Substitutions in a minibinder against a Brevibacterium DUF2510 domain-containing protein

The target is a DUF2510 domain-containing protein from Brevibacterium, possibly one domain of it.

Target sequence: MDFSHHDDQALEALRSEVVAEQNRRWTLAQAGATLDSLTRSVLTANGVTEGDEWVRPADATTSYPKGWRVTLDGKTWTSTRSGNTLKPGGAGWTEEKP

Starting binder: MSSKKEEDLIQAIEMIESFLKALEKKLKANEKAKKAGKKKSEKLFNKILRTAIKEAEKQLRELLKALQ

Structure prediction before any mutation:
Amino acid sequence: MDFSHHDDQALEALRSEVVAEQNRRWTLAQAGATLDSLTRSVLTANGVTEGDEWVRPADATTSYPKGWRVTLDGKTWTSTRSGNTLKPGGAGWTEEKP
Amino acid sequence: MSSKKEEDLIQAIEMIESFLKALEKKLKANEKAKKAGKKKSEKLFNKILRTAIKEAEKQLRELLKALQ
């Protein structure tokens, strides 16, 4: 038995695990970016503009992308999540200070 | 793969699936309204929906591959 062969197999298994984790992270990032791009397209096609008053999404196609700005209660809020269906004032939104 | 990382992928899958289902429902409703003569052409909007469906399906396939 060649002992260096076993060390090479262990090293390749570690390398494969690292590649799989990198691919997973990239895929999750792409999923968020895809959803953000698609929701921007649908919002824009429906005539919604950044800064418009927040409207509770009726379904996922009217959710807000990450970085989208809305107004509510006289304040401006920026989405911190993809596919955002949460009401501004808590999680999922950051208030813009004047 | 740890259960936390698997949960992240599953959550992303559920978000894309929910979005995909909503797109398909909206396209189906637009087709029904067109047949009933209630809407003129929404050709551009329906093209946007069909493109979004294809892109969402592609993303879903990539997420499912990452999960296995």
């Amino acid at each position: 038995m060649d002992f260096s062969h076993h060390d090479d197999q262990a090293l390749e298994a570690l390398r494969s695990e690292v590649v799989a984790e990198q691919n997973r992270r990239w895929t999750l990032a792409q999923a968020g970016a895809t959803l953000d791009s698609l929701t921007r397209s649908v919002l824009t096609a429906n005539g919604v503009t950044e800064g418009d008053e927040w409207v509770r999404p009726a379904d996922a196609t009217t959710s807000y992308p990450k970085g989208w700005r809305v107004t509510l209660d006289g304040k401006t809020w920026t989405s911190t999540r993809s596919g955002n269906t949460l009401k501004p004032g808590g999680a999922g939104w950051t208030e813009e200070k004047p | 793969m740890s259960s936390k990382k698997e949960e992240d992928l599953i959550q992303a899958i559920e978000m894309i699936e929910s979005f995909l289902k909503a797109l398909e429902k909206k396209l189906k409703a637009n087709e029904k309204a067109k047949k009933a003569g209630k809407k003129k052409s929404e050709k551009l909007f329906n093209k946007i929906l069909r493109t979004a469906i294809k892109e969402a399906e592609k993303q879903l396939r990539e997420l499912l591959k990452a999960l296995q």

All structures here are computed, and the binding outcomes are drawn from them rather than measured.

Round 1 makes D8Q in the binder's first helix, where Asp8 only grazes target Leu28. Versus the starting sequence, the variant is predicted to be the weaker binder and is dropped. Gln8 packs against Leu28, but binder Lys5 now lies near target Arg25. Removing a negative charge may leave that repulsion less well offset.

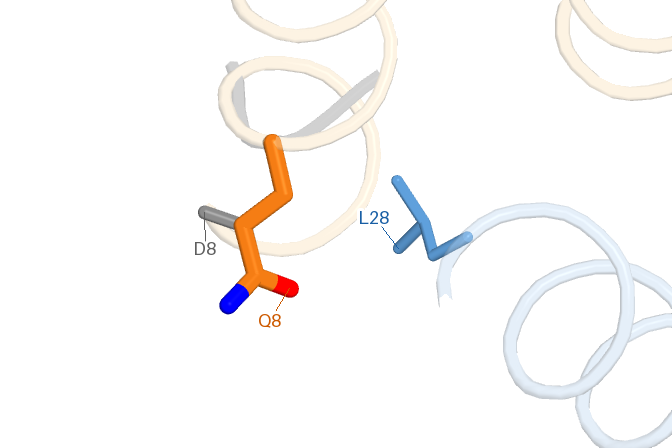
D8Q beside target Leu28, with the old side chain gray, the new one orange and target residues blue. The close-ups each come from a single predicted structure, whose polar contacts are dashed; the description keeps to bonds found in a majority of the models.

Round 2 tries E24K+Q59M. Binder Glu24 has no steady target contact, while Gln59, in the second helix, lies against target Gln30, Ala31 and Thr34 and hydrogen-bonds to Thr34. The variant is predicted to engage the target less tightly than the parent sequence, which stays. Lys24 finds no partner either. Met59 adds target Thr27 but cannot supply the hydrogen bond, a plausible cost, though the charge reversal may also matter.

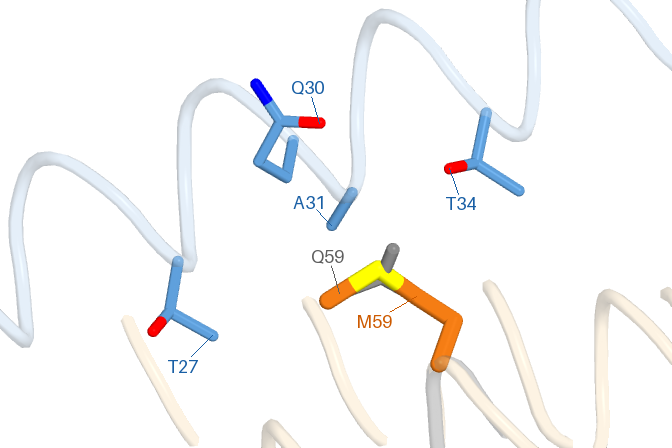
Q59M with target Thr27, Gln30, Ala31 and Thr34.

Round 3 makes D8Y, again replacing the aspartate that brushes target Leu28. Modelling places the variant far below the parent sequence, and it is discarded. It has no reliable docked position, so contacts cannot explain the result. An aromatic ring may be too bulky here.

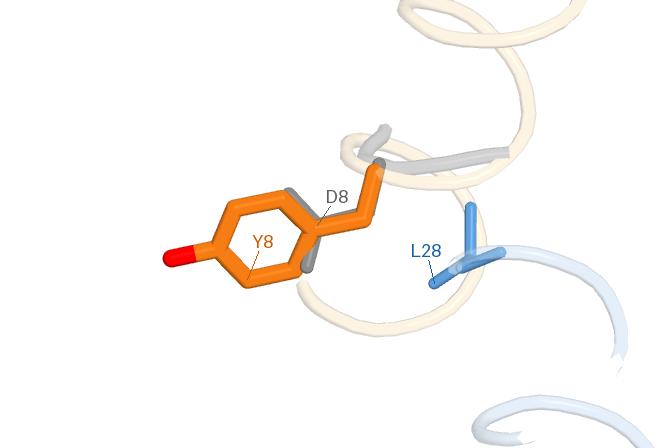
D8Y near target Leu28, with the variant overlaid on the earlier design's pose.

Round 4 combines A12E+I48V. Binder Ala12 lightly touches target Leu28, and Ile48 skims target Ser41 and Ala45. Predicted affinity rises, and the variant becomes the parent sequence. Glu12 packs against target Leu28 and Ala31, and Val48 against Ser41, Val42 and Ala45, while binder Gln59 leaves Gln30. A longer side chain seems to close one gap and a shorter one to seat better, but their contributions cannot be separated.

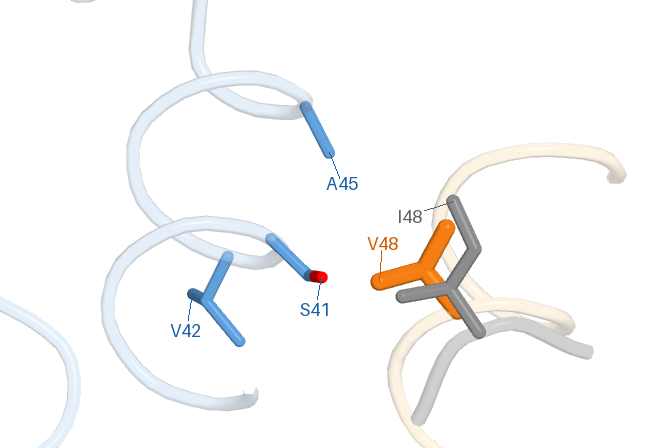
I48V with target Ser41, Val42 and Ala45.

Round 5 tries M1L+K5A+D8T. Binder Met1, in the terminal loop, grazes target Arg24. Lys5 lies against target Glu21 and Arg24 and forms a salt bridge with Glu21, and Asp8 now has one with Arg24. Per the model, the substitutions severely impair recognition, and none is kept. Leu1 packs on Arg24 and Thr8 on Leu28, but Ala5 hardly reaches Glu21. Losing both salt bridges along with the long side chain at position 5 probably outweighs the new packing.

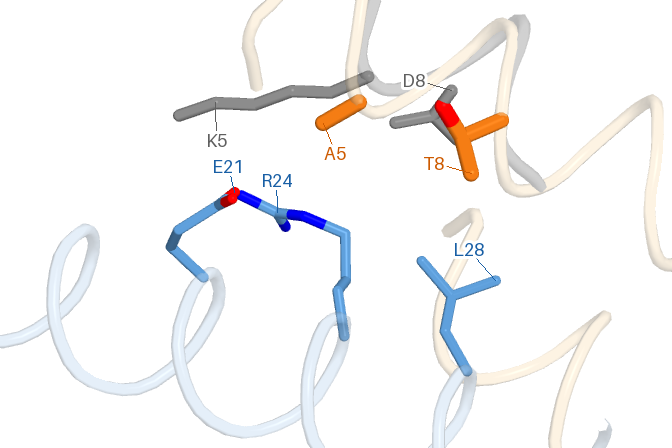
K5A and D8T with target Glu21, Arg24 and Leu28.

Round 6 builds K5E+A22L from the same parent sequence. Binder Lys5 pairs with target Glu21 and lies along Arg24, while Ala22 rests on target Asp59 in a loop. The variant is predicted to be a much weaker binder and is set aside. No dependable pose emerges. Glutamate facing Glu21 would turn attraction into repulsion, although a contribution from Leu22 cannot be excluded.

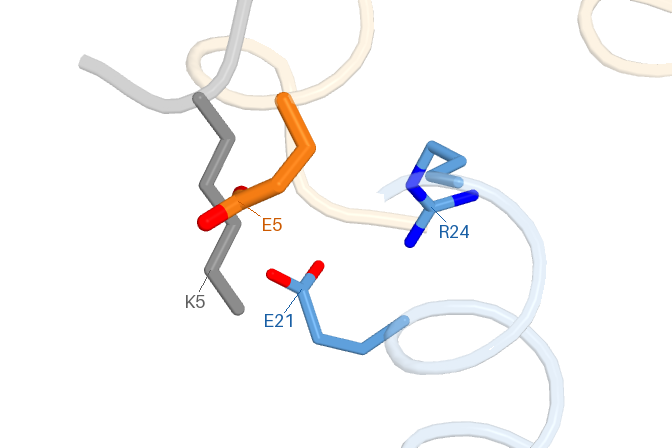
K5E with target Glu21 and Arg24.

Round 7 makes L9A+L23Y+L49A. Binder Leu9 packs against target Arg24 and Leu28, Leu23 against Thr61, and Leu49 just reaches Val42. Versus the parent sequence, this variant is expected to bind far more weakly and is not retained. Its placement is too uncertain to read contacts from. The two alanines remove hydrophobic surface that may support both the interface and the binder's fold, and tyrosine may crowd the target loop.

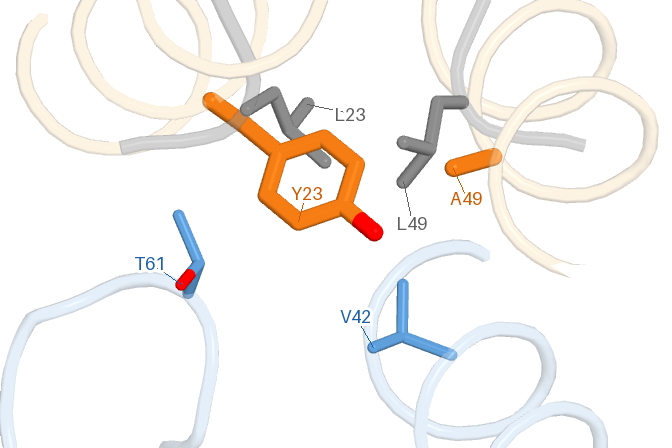
L23Y and L49A with target Val42 and Thr61.

Round 8 pairs M15A+Q59M. Binder Met15 lies on target Leu35, and Gln59 contacts target Ala31 and hydrogen-bonds to Thr34. The binder bearing both is modelled as engaging less tightly, so the parent sequence stands. Ala15 loses steady contact, while Met59 adds target Gln30 and binder Asp8 settles on Leu28. Both Met59 variants lose the Thr34 hydrogen bond, which suggests it matters, but uncovering Leu35 could also explain this result.

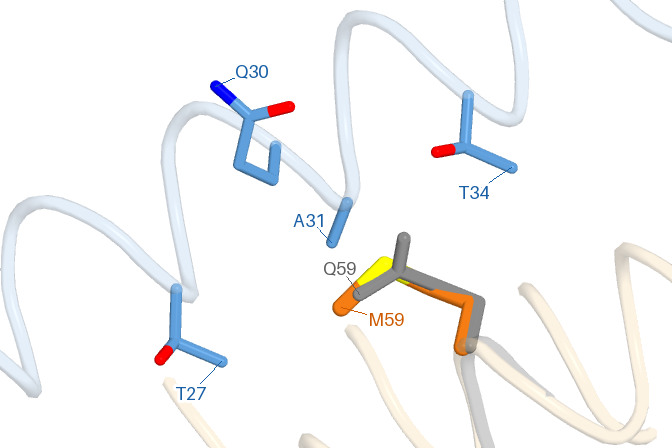
Q59M with target Thr27, Gln30, Ala31 and Thr34.

Round 9 makes L23A alone, where binder Leu23 presses on target Thr61. The prediction places it above the parent sequence, and it is carried forward. Ala23 only brushes Thr61, but binder Lys26 gains a salt bridge with target Asp59, Phe19 reaches Val42, and Asp8 packs on Leu28. Binder Ala52 and Glu55 ease off target Leu38. The smaller side chain probably lets its neighbors settle more favorably against the loop and helix.

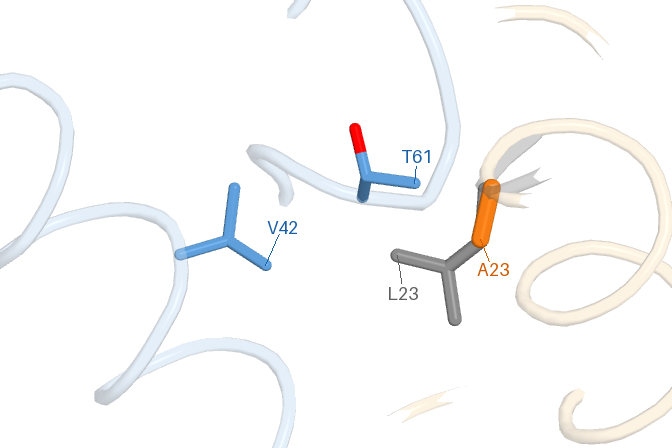
L23A with target Val42 and Thr61.

Round 10 tries F19Y+E55D. Binder Phe19 sits among target Leu35, Leu38, Thr39, Val42 and Thr61, while Glu55 grazes Thr34 and Leu38. Predicted affinity falls sharply, and the pair is dropped. Tyr19 hydrogen-bonds to the Leu38 backbone and trades Val42 for Ala60, while Asp55 stays marginal. Farther away, binder Asp8 loses its salt bridge with target Arg24, and Lys5 shifts from Glu21 toward Arg25. A hydroxyl in this largely nonpolar pocket may displace the helix, though tyrosine is not tested alone.

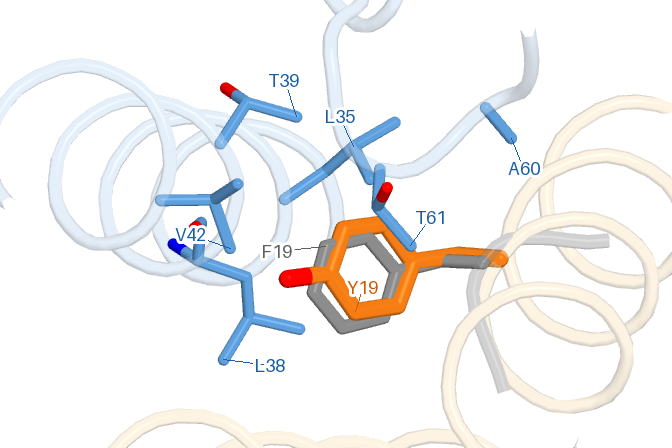
F19Y with target Leu35, Leu38, Thr39, Val42, Ala60 and Thr61.

Round 11 combines K5M+F45M+A66V. Binder Lys5 pairs with target Glu21 but also lies close to the positive Arg24. Phe45 covers target Val42, Ala45 and Asn46, and Ala66 touches Thr27. Per the model, the substitutions enhance recognition, giving a new parent sequence. Met5 packs along target Arg24, Arg25 and Leu28, Met45 keeps Val42 and Ala45, and Val66 spans Arg24 and Thr27. Binder Glu12 gains a hydrogen bond to the target Gly32 backbone, Ile16 moves from Leu35 to Ala31, and Asp8 loses its salt bridge. Uncharged side chains can cover the arginines' aliphatic stems without repulsion, which may explain the gain, but no single substitution can be credited.

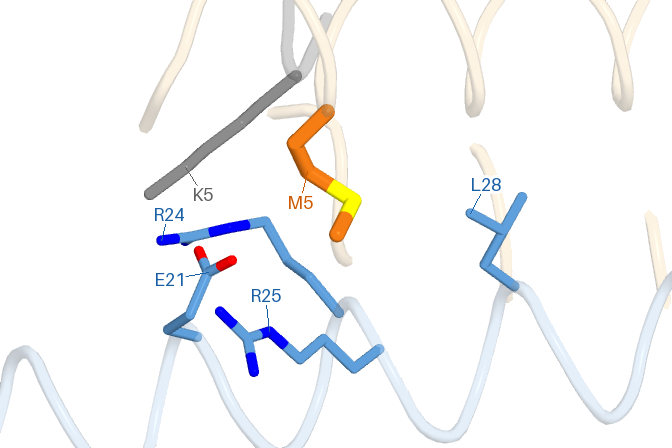
K5M with target Glu21, Arg24, Arg25 and Leu28.

Round 12 builds A56L+E62I on the second helix, where Ala56 skims target Leu38 and Glu62 skims Thr27. The variant is predicted to be neither clearly stronger nor weaker, and is not adopted. Leu56 packs against target Leu35 and Leu38, and Ile62 against Thr27. However, binder Met5 loses target Leu28, Ile16 loses Ala31 and Phe19 loses Leu38, so one helix seems to gain at the other's expense.

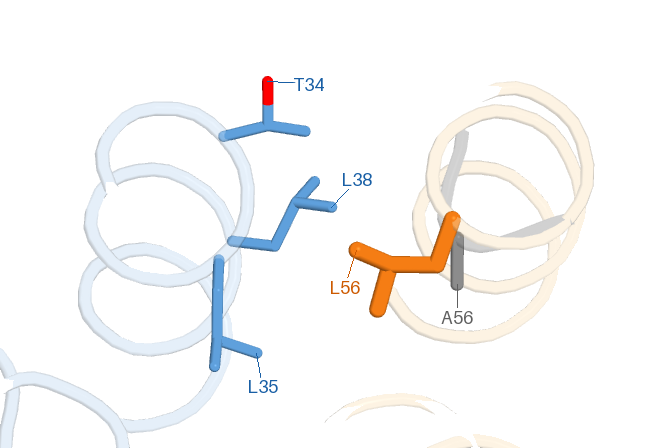
A56L with target Thr34, Leu35 and Leu38.

Round 13 makes D8E, with binder Asp8 now resting on target Leu28. Versus the parent sequence, it is predicted to bind about equally well, and aspartate stays. Glu8 keeps the same contact and charge, so the extra methylene apparently adds little.

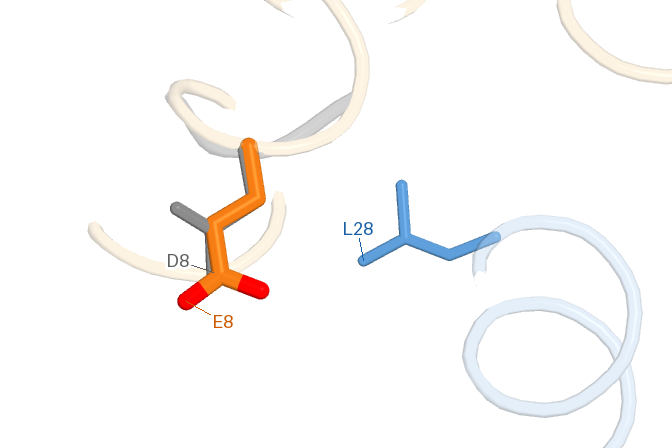
D8E beside target Leu28.

Round 14 tries D8N+A22Y+L44N. Binder Asp8, Ala22 and Leu44 lie against target Leu28, Asp59 and Ala45, respectively. The variant is modelled as engaging about as tightly as the parent sequence, which is retained. Asn8 and Tyr22 keep their partners, and Asn44 loosens from Ala45. Binder Val66 adds target Asn23, while Ile16 loses Ala31. These positions seem tolerant, unless their effects cancel, and the charge at position 8 may matter less with Lys5 gone.

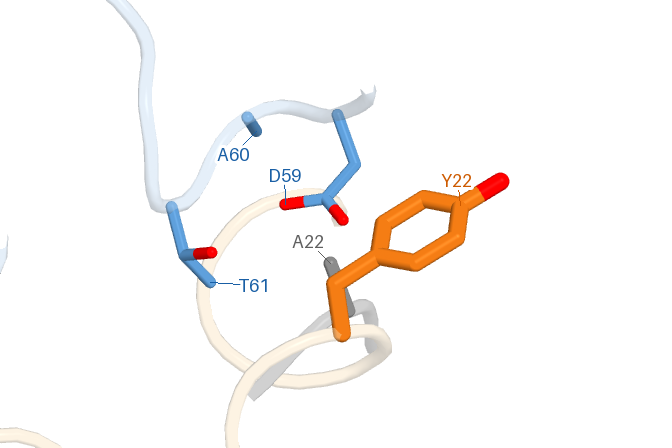
A22Y with target Asp59, Ala60 and Thr61.

Round 15 pairs A22K+A23I. Binder Ala22 rests on target Asp59, and Ala23 grazes Thr61. Modelling places the variant below the parent sequence, and it is dropped. Lys22 touches target Thr62 instead of pairing with Asp59, and Ile23 has no steady contact. Binder Phe19 loses target Thr39 and Thr61, and Ile16 loses Ala31. Restored bulk at position 23 may lift the helix away, consistent with L23A, though lysine could share the blame.

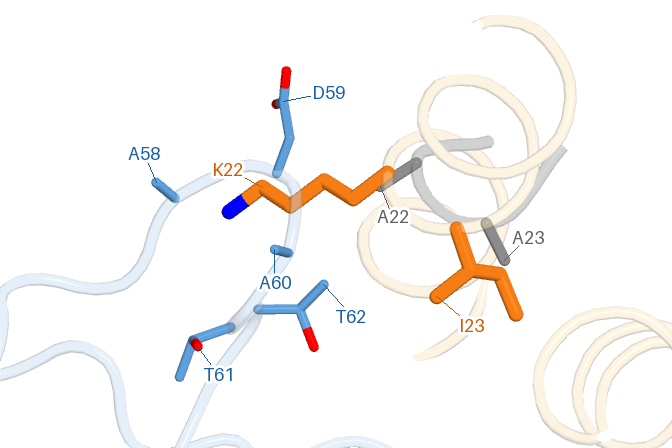
A22K and A23I with target Ala58, Asp59, Ala60, Thr61 and Thr62.

Round 16 makes A22D+E55Q, where binder Ala22 touches target Asp59 and Glu55 lies on Leu38. Predicted affinity stays about level, and the parent sequence is unchanged. Asp22 hydrogen-bonds to the target Ala60 backbone but sits near the like charge of Asp59, effects that may cancel. Gln55 keeps the Leu38 contact, which apparently needs no charge.

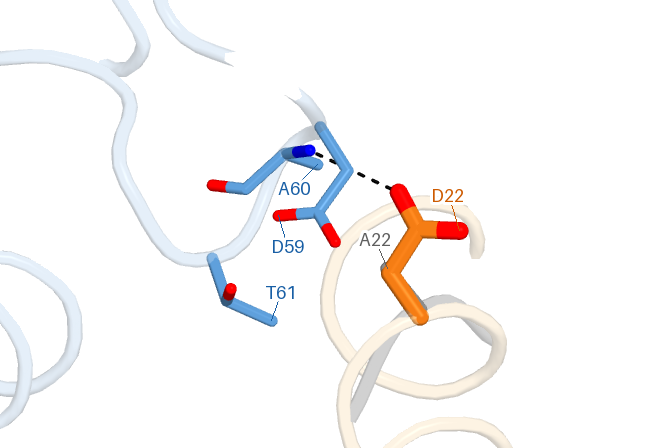
A22D with target Asp59, Ala60 and Thr61.

The best design is the round 11 variant, carrying K5M+A12E+L23A+F45M+I48V+A66V. It has a confidently modelled interface and is predicted to bind far better than the starting sequence.

Final binder: MSSKMEEDLIQEIEMIESFLKAAEKKLKANEKAKKAGKKKSEKLMNKVLRTAIKEAEKQLRELLKVLQ

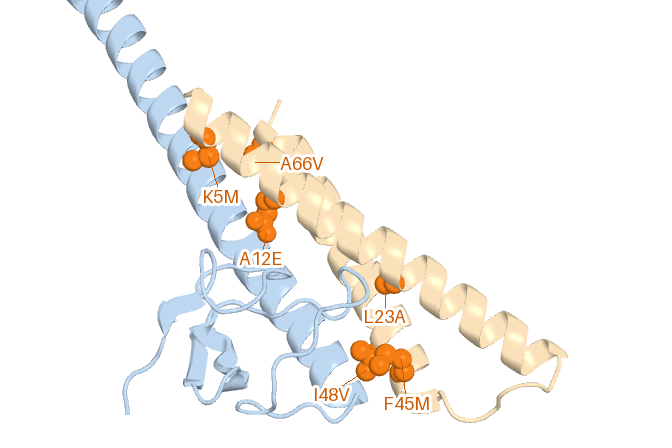
The final complex, with the target pale blue, the binder pale orange and side chains that differ from the start as orange spheres.

The predictions favor mostly nonpolar coverage of the target helix from Arg24 to Ala45. Binder Phe19 is central, contacting target Leu35, Leu38, Thr39, Val42, Ala60 and Thr61, with Met15 also covering Leu35. Around target Arg24, Thr27 and Leu28, the favored side chains are hydrophobic: binder Met5, Leu9, Leu63 and Val66. Binder Met45 and Val48 cover the other end near target Val42. The favored polar contacts run from binder Glu12 to the target Gly32 backbone, from Gln59 to Thr34, and from Lys26 to Asp59 and Thr61.

A small residue at binder position 23 is the only gain shown by a lone substitution. Position 22 appears permissive, and position 8 accepts aspartate, glutamate and probably asparagine. The predictions argue against tyrosine at position 8, and against glutamine there while Lys5 is present. With less certainty, because they come in combinations, they also disfavor alanine or glutamate at 5, alanine at 9, 15 or 49, tyrosine at 19, renewed bulk at 23 and methionine at 59. Added contacts appear to help only when the existing ones around Phe19 and target Leu28 stay seated.